The target was an archaeal protein containing a DUF2958 domain, and the sequence used may represent just one domain of it.

Target: MKIPKLYETEETSLEDKMIYQKWELPHVGFYWLIAEYDPNNRLAFGYANLNDDEMAEWGYINIDELEENDAVPVDDWKPVKFGEIER

The binder was a nanobody, numbered here sequentially along its chain, as is the target.

Starting nanobody: EVQLVESGGGLVQPGGSLRLSCTASGMDFSDYYMGWYRQAPGNQRELAATISRDGSITYADSVKGRFTISRDKNTVYLQMNSLKPEDTAVYYCHLANLGRREPFSFYWGQGTQVTVSS

This is the structural model for those sequences.
Amino acid sequence: MKIPKLYETEETSLEDKMIYQKWELPHVGFYWLIAEYDPNNRLAFGYANLNDDEMAEWGYINIDELEENDAVPVDDWKPVKFGEIER
Amino acid sequence: EVQLVESGGGLVQPGGSLRLSCTASGMDFSDYYMGWYRQAPGNQRELAATISRDGSITYADSVKGRFTISRDKNTVYLQMNSLKPEDTAVYYCHLANLGRREPFSFYWGQGTQVTVSS
């Protein structure tokens, strides 16, 4: 599945951005929703929720950092608009 | 490089108090969230308290009114009052940024044991 590169969805509102991957840290309630990804430096743009719904926000996510801390991608994730995800 | 040093755990009687500390070193943590999670045997790790970079605080319902989180420079504290046996757990400090100015990163302490028993 091809994920847009960084800045490719710049003109799309946050609610309308497609989310192509979800990453989770099991048993802790941390998750990341990935909308853009640059494979050259493994940098993503997406939504981070660190078990704190009020302070969850969009930002940049280094995939290596997620893997180093044992976060895992959710199997069988189907692309969906951010605004359609229950949060 | 980055190190989190937790202290302040131990054995305490019900109704007692403990103060946990976690000091982070190795870089600038001014934009980081700081928090405390806990894990009792056989359970999942759960949130106890968090404090954002601007001082906004969230507590788990199970600890509201009894625990107080605070931060000072690179140190986060958890004042635990009116302790109950169900508070017995390993407590982990946690630091994370949210990726606004620099890419997301997070760190966990090694954990400190709190045992509440008569």
């Amino acid at each position: 599945m091809k994920i847009p590169k960084l800045y490719e969805t710049e003109e799309t509102s946050l609610e309308d951005k497609m989310i192509y991957q979800k990453w989770e840290l099991p048993h802790v309630g941390f998750y990341w929703l990935i909308a853009e990804y640059d494979p050259n430096n493994r940098l993503a743009f997406g939504y981070a929720n660190l078990n704190d719904d009020e302070m969850a926000e969009w930002g940049y996510i280094n995939i290596d950092e997620l893997e180093e801390n044992d976060a895992v991608p959710v199997d069988d994730w189907k692309p969906v608009k951010f605004g359609e995800i229950e949060r | 490089e980055v190190q989190l040093v937790e202290s302040g755990g131990g054995l305490v009687q019900p109704g007692g108090s403990l103060r946990l500390s976690c000091t982070a070193s190795g870089m600038d943590f001014s934009d980081y969230y700081m928090g405390w999670y806990r894990q009792a045997p056989g359970n999942q790790r759960e949130l106890a308290a968090t404090i954002s970079r601007d001082g906004s605080i969230t507590y788990a319902d199970s600890v509201k009114g009894r625990f107080t989180i605070s931060r000072d420079k690179n140190t986060v504290y958890l004042q635990m009052n009116s302790l109950k046996p169900e508070d017995t757990a390993v407590y982990y400090c946690h630091l994370a940024n949210l990726g606004r100015r620099e890419p997301f990163s997070f760190y966990w302490g090694q954990g400190t044991q709190v045992t509440v028993s008569s």

The target's site combined hydrophobic residues (V28, F30, W32, L50, M55), a strand running from E57 to I61, and a helix bearing E65, L66 and N69. The nanobody met it mainly through CDR3 and the neighbouring framework. All structures and binding effects described here were computed, not measured. Each mutant was made from, and compared with, the best design so far, called the incumbent.

## Mutant 1: positions 53 and 104

Swapping R to K at position 53 (CDR2) and F to W at position 104 (CDR3) was predicted to impair binding. R53 had made no steady contact, whereas F104 had rested against the target's W32, L50, I61 and L66. The larger indole may have fitted poorly there, but no reliable pose emerged to confirm this.

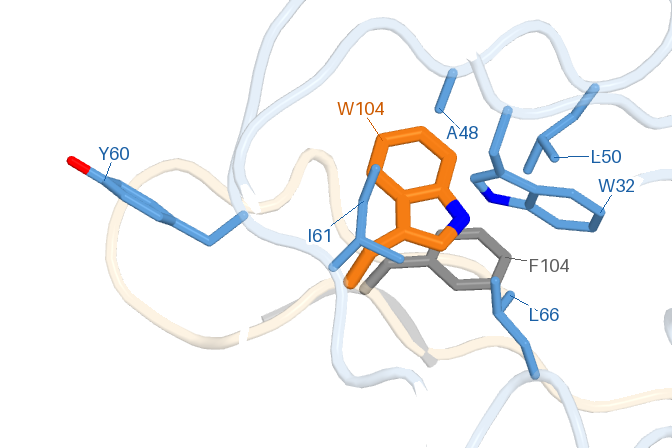
F to W at position 104 near target W32, L50, I61 and L66, with the old side chain gray, the new one orange and target residues blue. The close-ups each come from a single predicted structure, whose polar contacts are dashed; the text goes by what most predictions agree on, which may be fewer bonds.

## Mutant 2: positions 54, 58, 99 and 106

Computed binding fell steeply with D to L at position 54, T to L at 58, G to M at 99 and F to L at 106. The two CDR2 residues had contributed little contact. In CDR3, G99 had hydrogen-bonded to the backbone of target Y60, and F106 had lain against L25, W32 and N69. Losing that ring was one plausible cost, though the complex could not be modelled confidently.

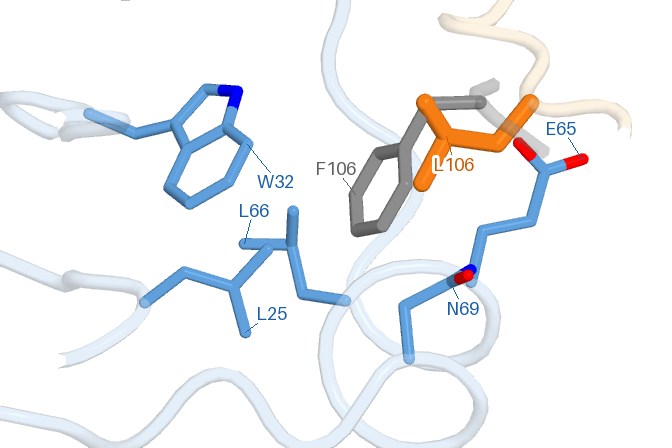
F to L at position 106, beside target L25, W32, E65, L66 and N69.

## Mutant 3: positions 33, 101 and 104

Y to L at position 33 (CDR1), R to D at 101 and F to Q at 104 were together predicted to improve binding, giving a new incumbent. Y33 had touched only target M55, while the flexible, branched L33 also reached L50 and D52. Q104 gave up several hydrophobic contacts, but its amide hydrogen-bonded to W32 and its backbone still paired with Y60. D101 made no steady contact. Framework Y37 and L47 also engaged target N51, so the gain could not be assigned to one swap.

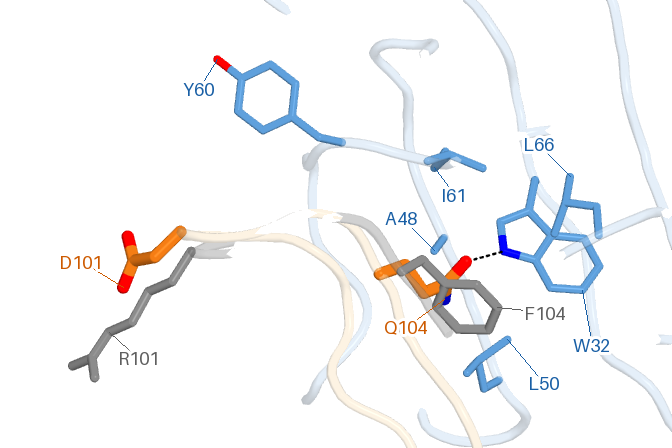
F to Q at position 104 and R to D at 101, with target W32, L50, Y60, I61 and L66.

## Mutant 4: positions 32 and 53

Y to W at position 32 (CDR1) with R to V at 53 left computed binding essentially unchanged, and the incumbent stayed. Binder Y32 had grazed target M55, and R53 had by now settled against it. Neither replacement held a steady contact, suggesting that these particular contacts mattered little.

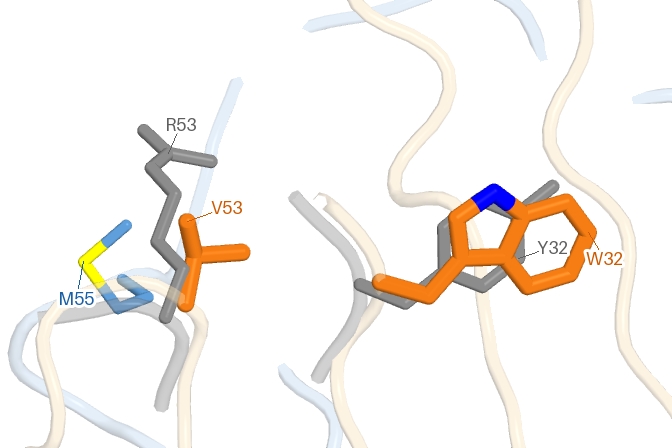
R to V at position 53 and Y to W at 32, near target M55.

## Mutant 5: positions 99 and 104

The pairing of G to K at position 99 with Q to E at 104 was predicted to diminish binding sharply, and yielded no dependable pose. Both original residues had bonded to the backbone of target Y60. Glutamate matches glutamine in shape but brings a negative charge, perhaps unwelcome at this acidic site.

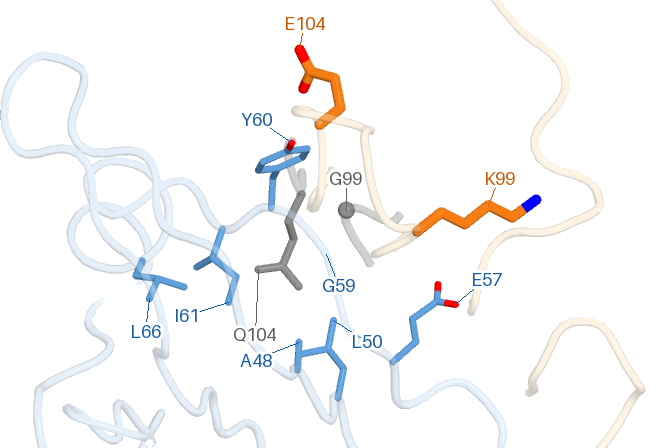
Q to E at position 104 and G to K at 99, around target E57, G59, Y60 and I61.

## Mutant 6: positions 33, 57, 101 and 104

Computed binding went far down after L to Y at position 33, I to T at 57 (CDR2), D to R at 101 and Q to H at 104. The swaps removed the leucine that spanned target L50, D52 and M55 and the amide that bonded to W32. The other two positions had lacked steady contacts. With the pose uncertain, the cause remained open.

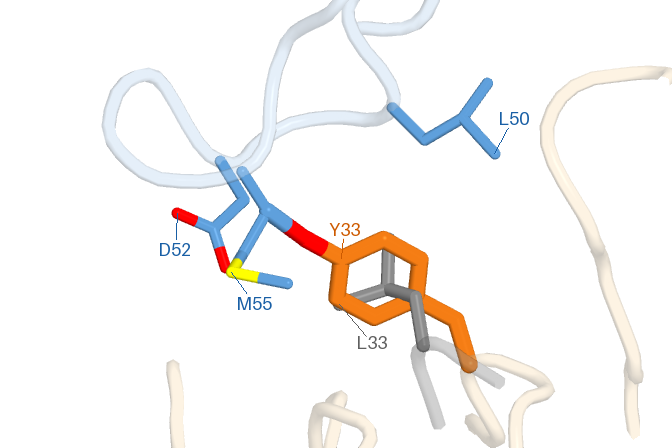
L to Y at position 33, facing target L50, D52 and M55.

## Mutant 7: positions 96 and 100

Two CDR3 swaps, A to W at position 96 and R to K at 100, were predicted to impair binding. Lysine preserved the salt bridge to target E57. W96 pressed on L50, which alanine had only brushed, but binder L33 lost its contact with L50 and Y37 its bond to N51. The bulky ring may have crowded out its neighbours.

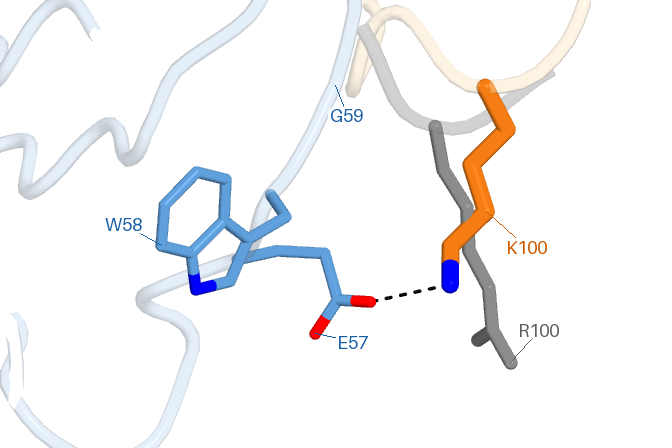
R to K at position 100, alongside target E57, W58 and G59.

## Mutant 8: positions 33, 94, 99 and 100

With L to I at position 33, H to Y at 94 (CDR3), G to D at 99 and R to K at 100, computed binding went down. The salt bridge survived again, but I33 reached only target M55, Y94 lost histidine's contact with F30, and D99 lacked the backbone bond to Y60. The hydrogen bonds to N51 and W32 also vanished, suggesting a general loosening.

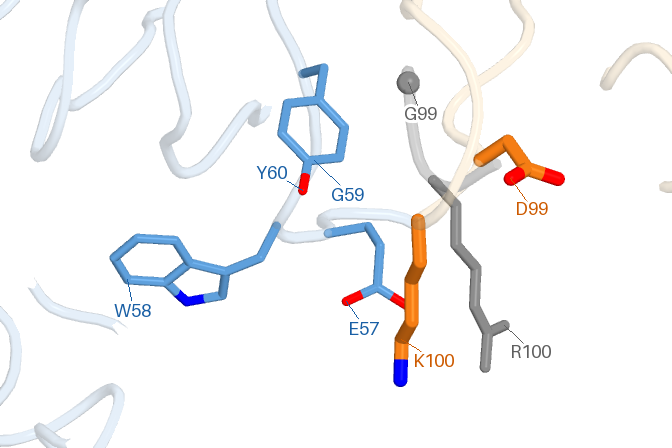
R to K at position 100 and G to D at 99, beside target E57 through Y60.

## Mutant 9: positions 33, 105 and 106

A large drop in computed binding followed L to D at position 33, S to G at 105 and F to W at 106. S105 had only skimmed target E65, but F106 had nestled among W32, E65, L66 and N69. Aspartate near the target's D52 and a larger ring against the helix were both possible liabilities, with no trustworthy pose to separate them.

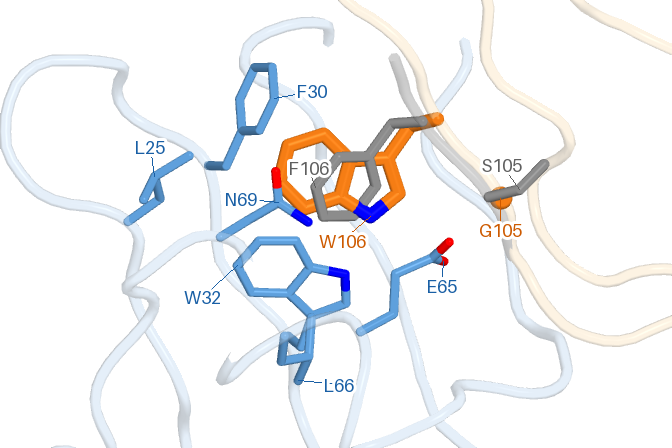
F to W at position 106 and S to G at 105, near target W32, E65, L66 and N69.

## Mutant 10: positions 33, 57 and 104

L to N at position 33, I to T at 57 and Q to D at 104 were predicted to diminish binding. The polar N33 kept only target M55 of leucine's partners, and T57 stayed clear of the target. D104 retained the hydrogen bonds to W32 and Y60 but brought its charge close to E65, probably causing repulsion.

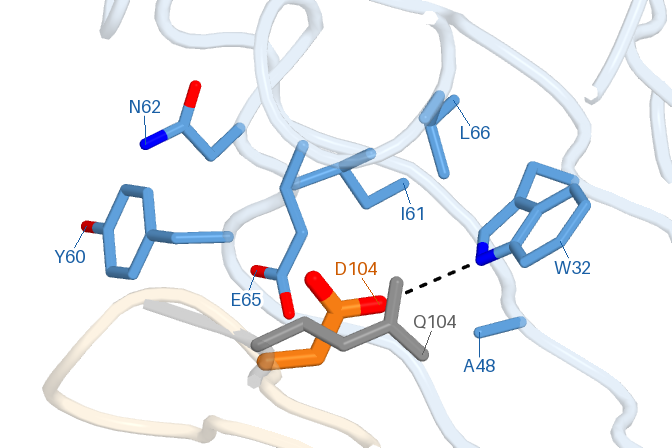
Q to D at position 104, among target W32, Y60, I61 and E65.

## Mutant 11: positions 33 and 99

Swapping L to R at position 33 and G to Y at 99 was predicted to impair binding severely, leaving no credible pose. Arginine put a long, charged side chain where leucine had met target L50 and M55, and tyrosine added bulk where glycine had bonded to Y60. Either could have disturbed the fit.

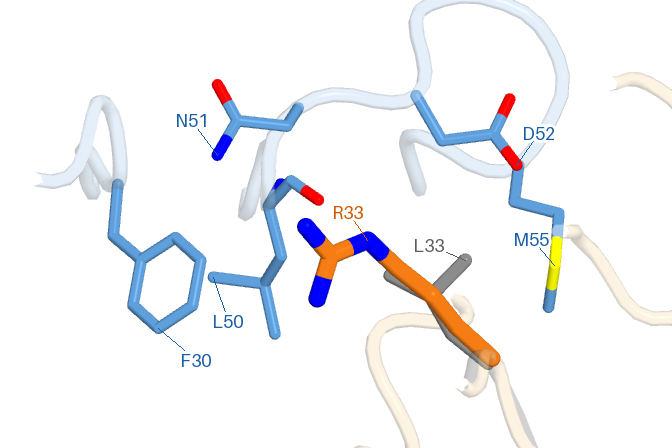
L to R at position 33, laid onto the incumbent's pose, with target L50, D52 and M55.

## Mutant 12: positions 53, 54, 99 and 105

Computed binding went up with R to S at position 53, D to G at 54, G to K at 99 and S to R at 105, and this mutant became the incumbent. S53 still touched target M55, while G54 made no steady contact. R105 turned a glancing approach to E65 into a salt bridge. K99 lost the backbone bond to Y60, but binder D101 and E102 now paired with the backbones of W58 and Y60. The bridge and the new pairing may both have helped, and lysine at 99, also present in mutant 5, was evidently tolerable here.

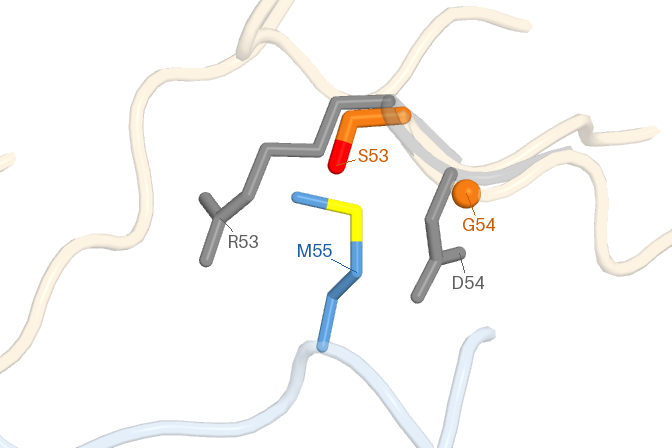
R to S at position 53 and D to G at 54, near target M55.

## Mutant 13: positions 29 and 57

F to L at position 29 (CDR1) and I to T at 57 were predicted to boost binding, and both were carried forward. Neither position touched the target steadily, before or after. Framework W108 gained contact with target V28, while binder T50 lost a bond to N51 and L98 left M55. These shifts did not readily explain the gain.

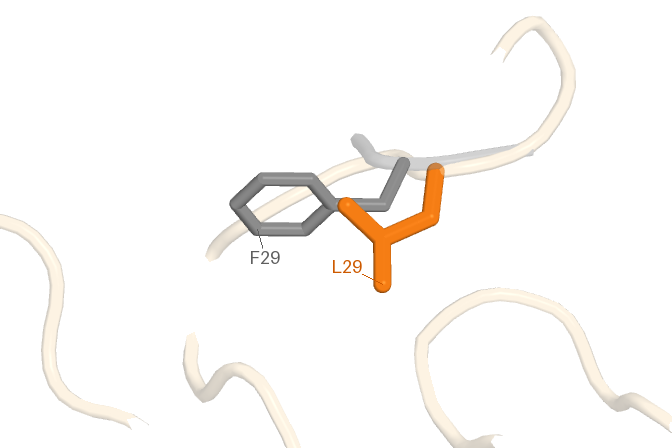
F to L at position 29, with no target residue close enough to draw.

## Mutant 14: positions 101, 102 and 106

D to M at position 101, E to L at 102 and F to S at 106 sent computed binding far down, with no convincing pose. D101 and E102 had bonded through their backbones, which other residues could in principle also do. Serine, however, could hardly cover the surface that F106 had shared with target W32 and the helix, making that swap a likely contributor.

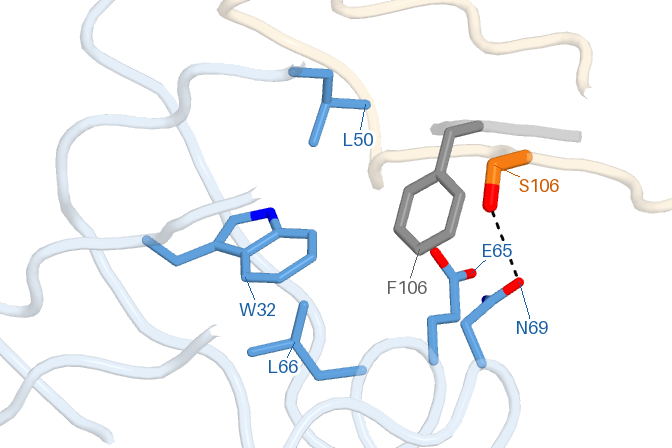
F to S at position 106, beside target W32, E65, L66 and N69.

## Mutant 15: positions 31, 32 and 53

D to E at position 31 (CDR1), Y to S at 32 and S to Q at 53 were predicted to diminish binding greatly. Positions 31 and 32 still grazed target M55, while Q53 lost contact with it. Farther away, the backbone bonds from binder D101 and E102 to target W58 and Y60 disappeared. Despite some new contacts elsewhere, these peripheral swaps seemed to have unsettled CDR3.

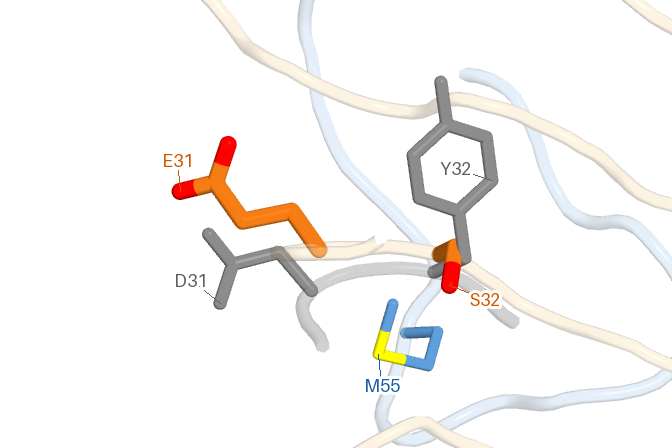
D to E at position 31 and Y to S at 32, near target M55.

## Mutant 16: positions 32, 94, 100 and 102

Computed binding dropped heavily with Y to I at position 32, H to L at 94, R to F at 100 and E to D at 102. F100 traded the salt bridge with target E57 for packing on F45, W58 and G59. D102 lost the backbone bond to Y60, and neither I32 nor L94 held a steady contact. The nanobody shifted, taking L33 off D52 and M55, and the new aromatic packing apparently could not compensate.

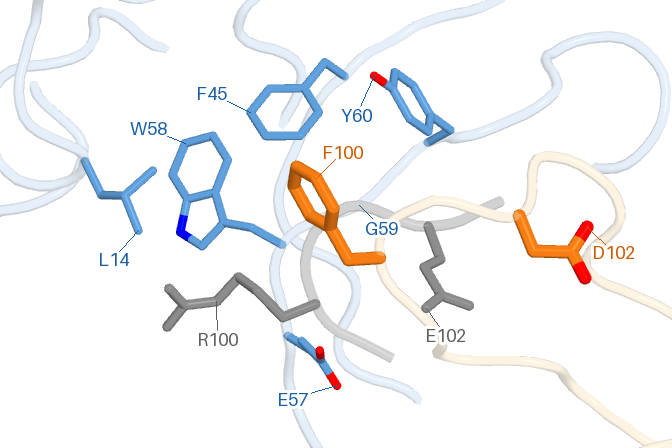
R to F at position 100 and E to D at 102, with target F45, E57, W58, G59 and Y60.

## The resulting design and its lessons

Mutant 13 was the best overall, combining its own swaps with those of mutants 3 and 12. Its computed binding was far above that of the starting nanobody, although the modelled interface was only moderately certain.

Final nanobody: EVQLVESGGGLVQPGGSLRLSCTASGMDLSDYLMGWYRQAPGNQRELAATISSGGSTTYADSVKGRFTISRDKNTVYLQMNSLKPEDTAVYYCHLANLKRDEPQRFYWGQGTQVTVSS

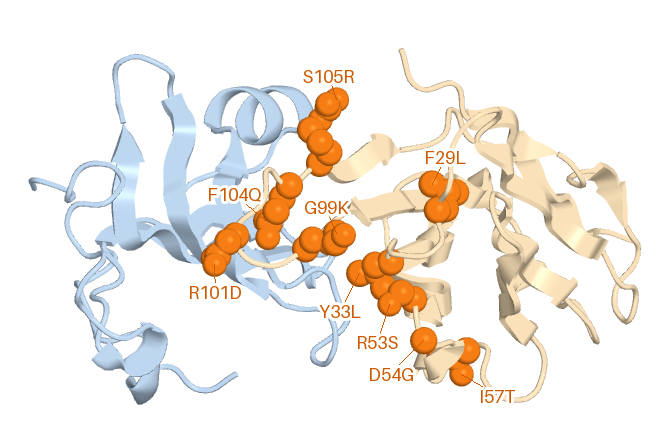
The final complex, with the target pale blue, the binder pale orange and side chains that differ from the start as orange spheres.

The predictions favored a binder that covered the hydrophobic patches without crowding them: leucine at 33 against target L50 and M55, phenylalanine at 106 between W32 and the helix, and Y37, H94 and W108 over the V28 and F30 patch. They favored positive charges at 100 and 105, opposite target E57 and E65, neutral glutamine at 104, and backbone pairing of CDR3 with W58 and Y60.

Since every mutant combined swaps, the warnings applied to combinations more firmly than to single residues. The predictions argued against replacing L33, F106 or H94, placing an acid at 104, adding bulk at 96, or making changes, even peripheral ones, that pulled CDR3 off the target's strand.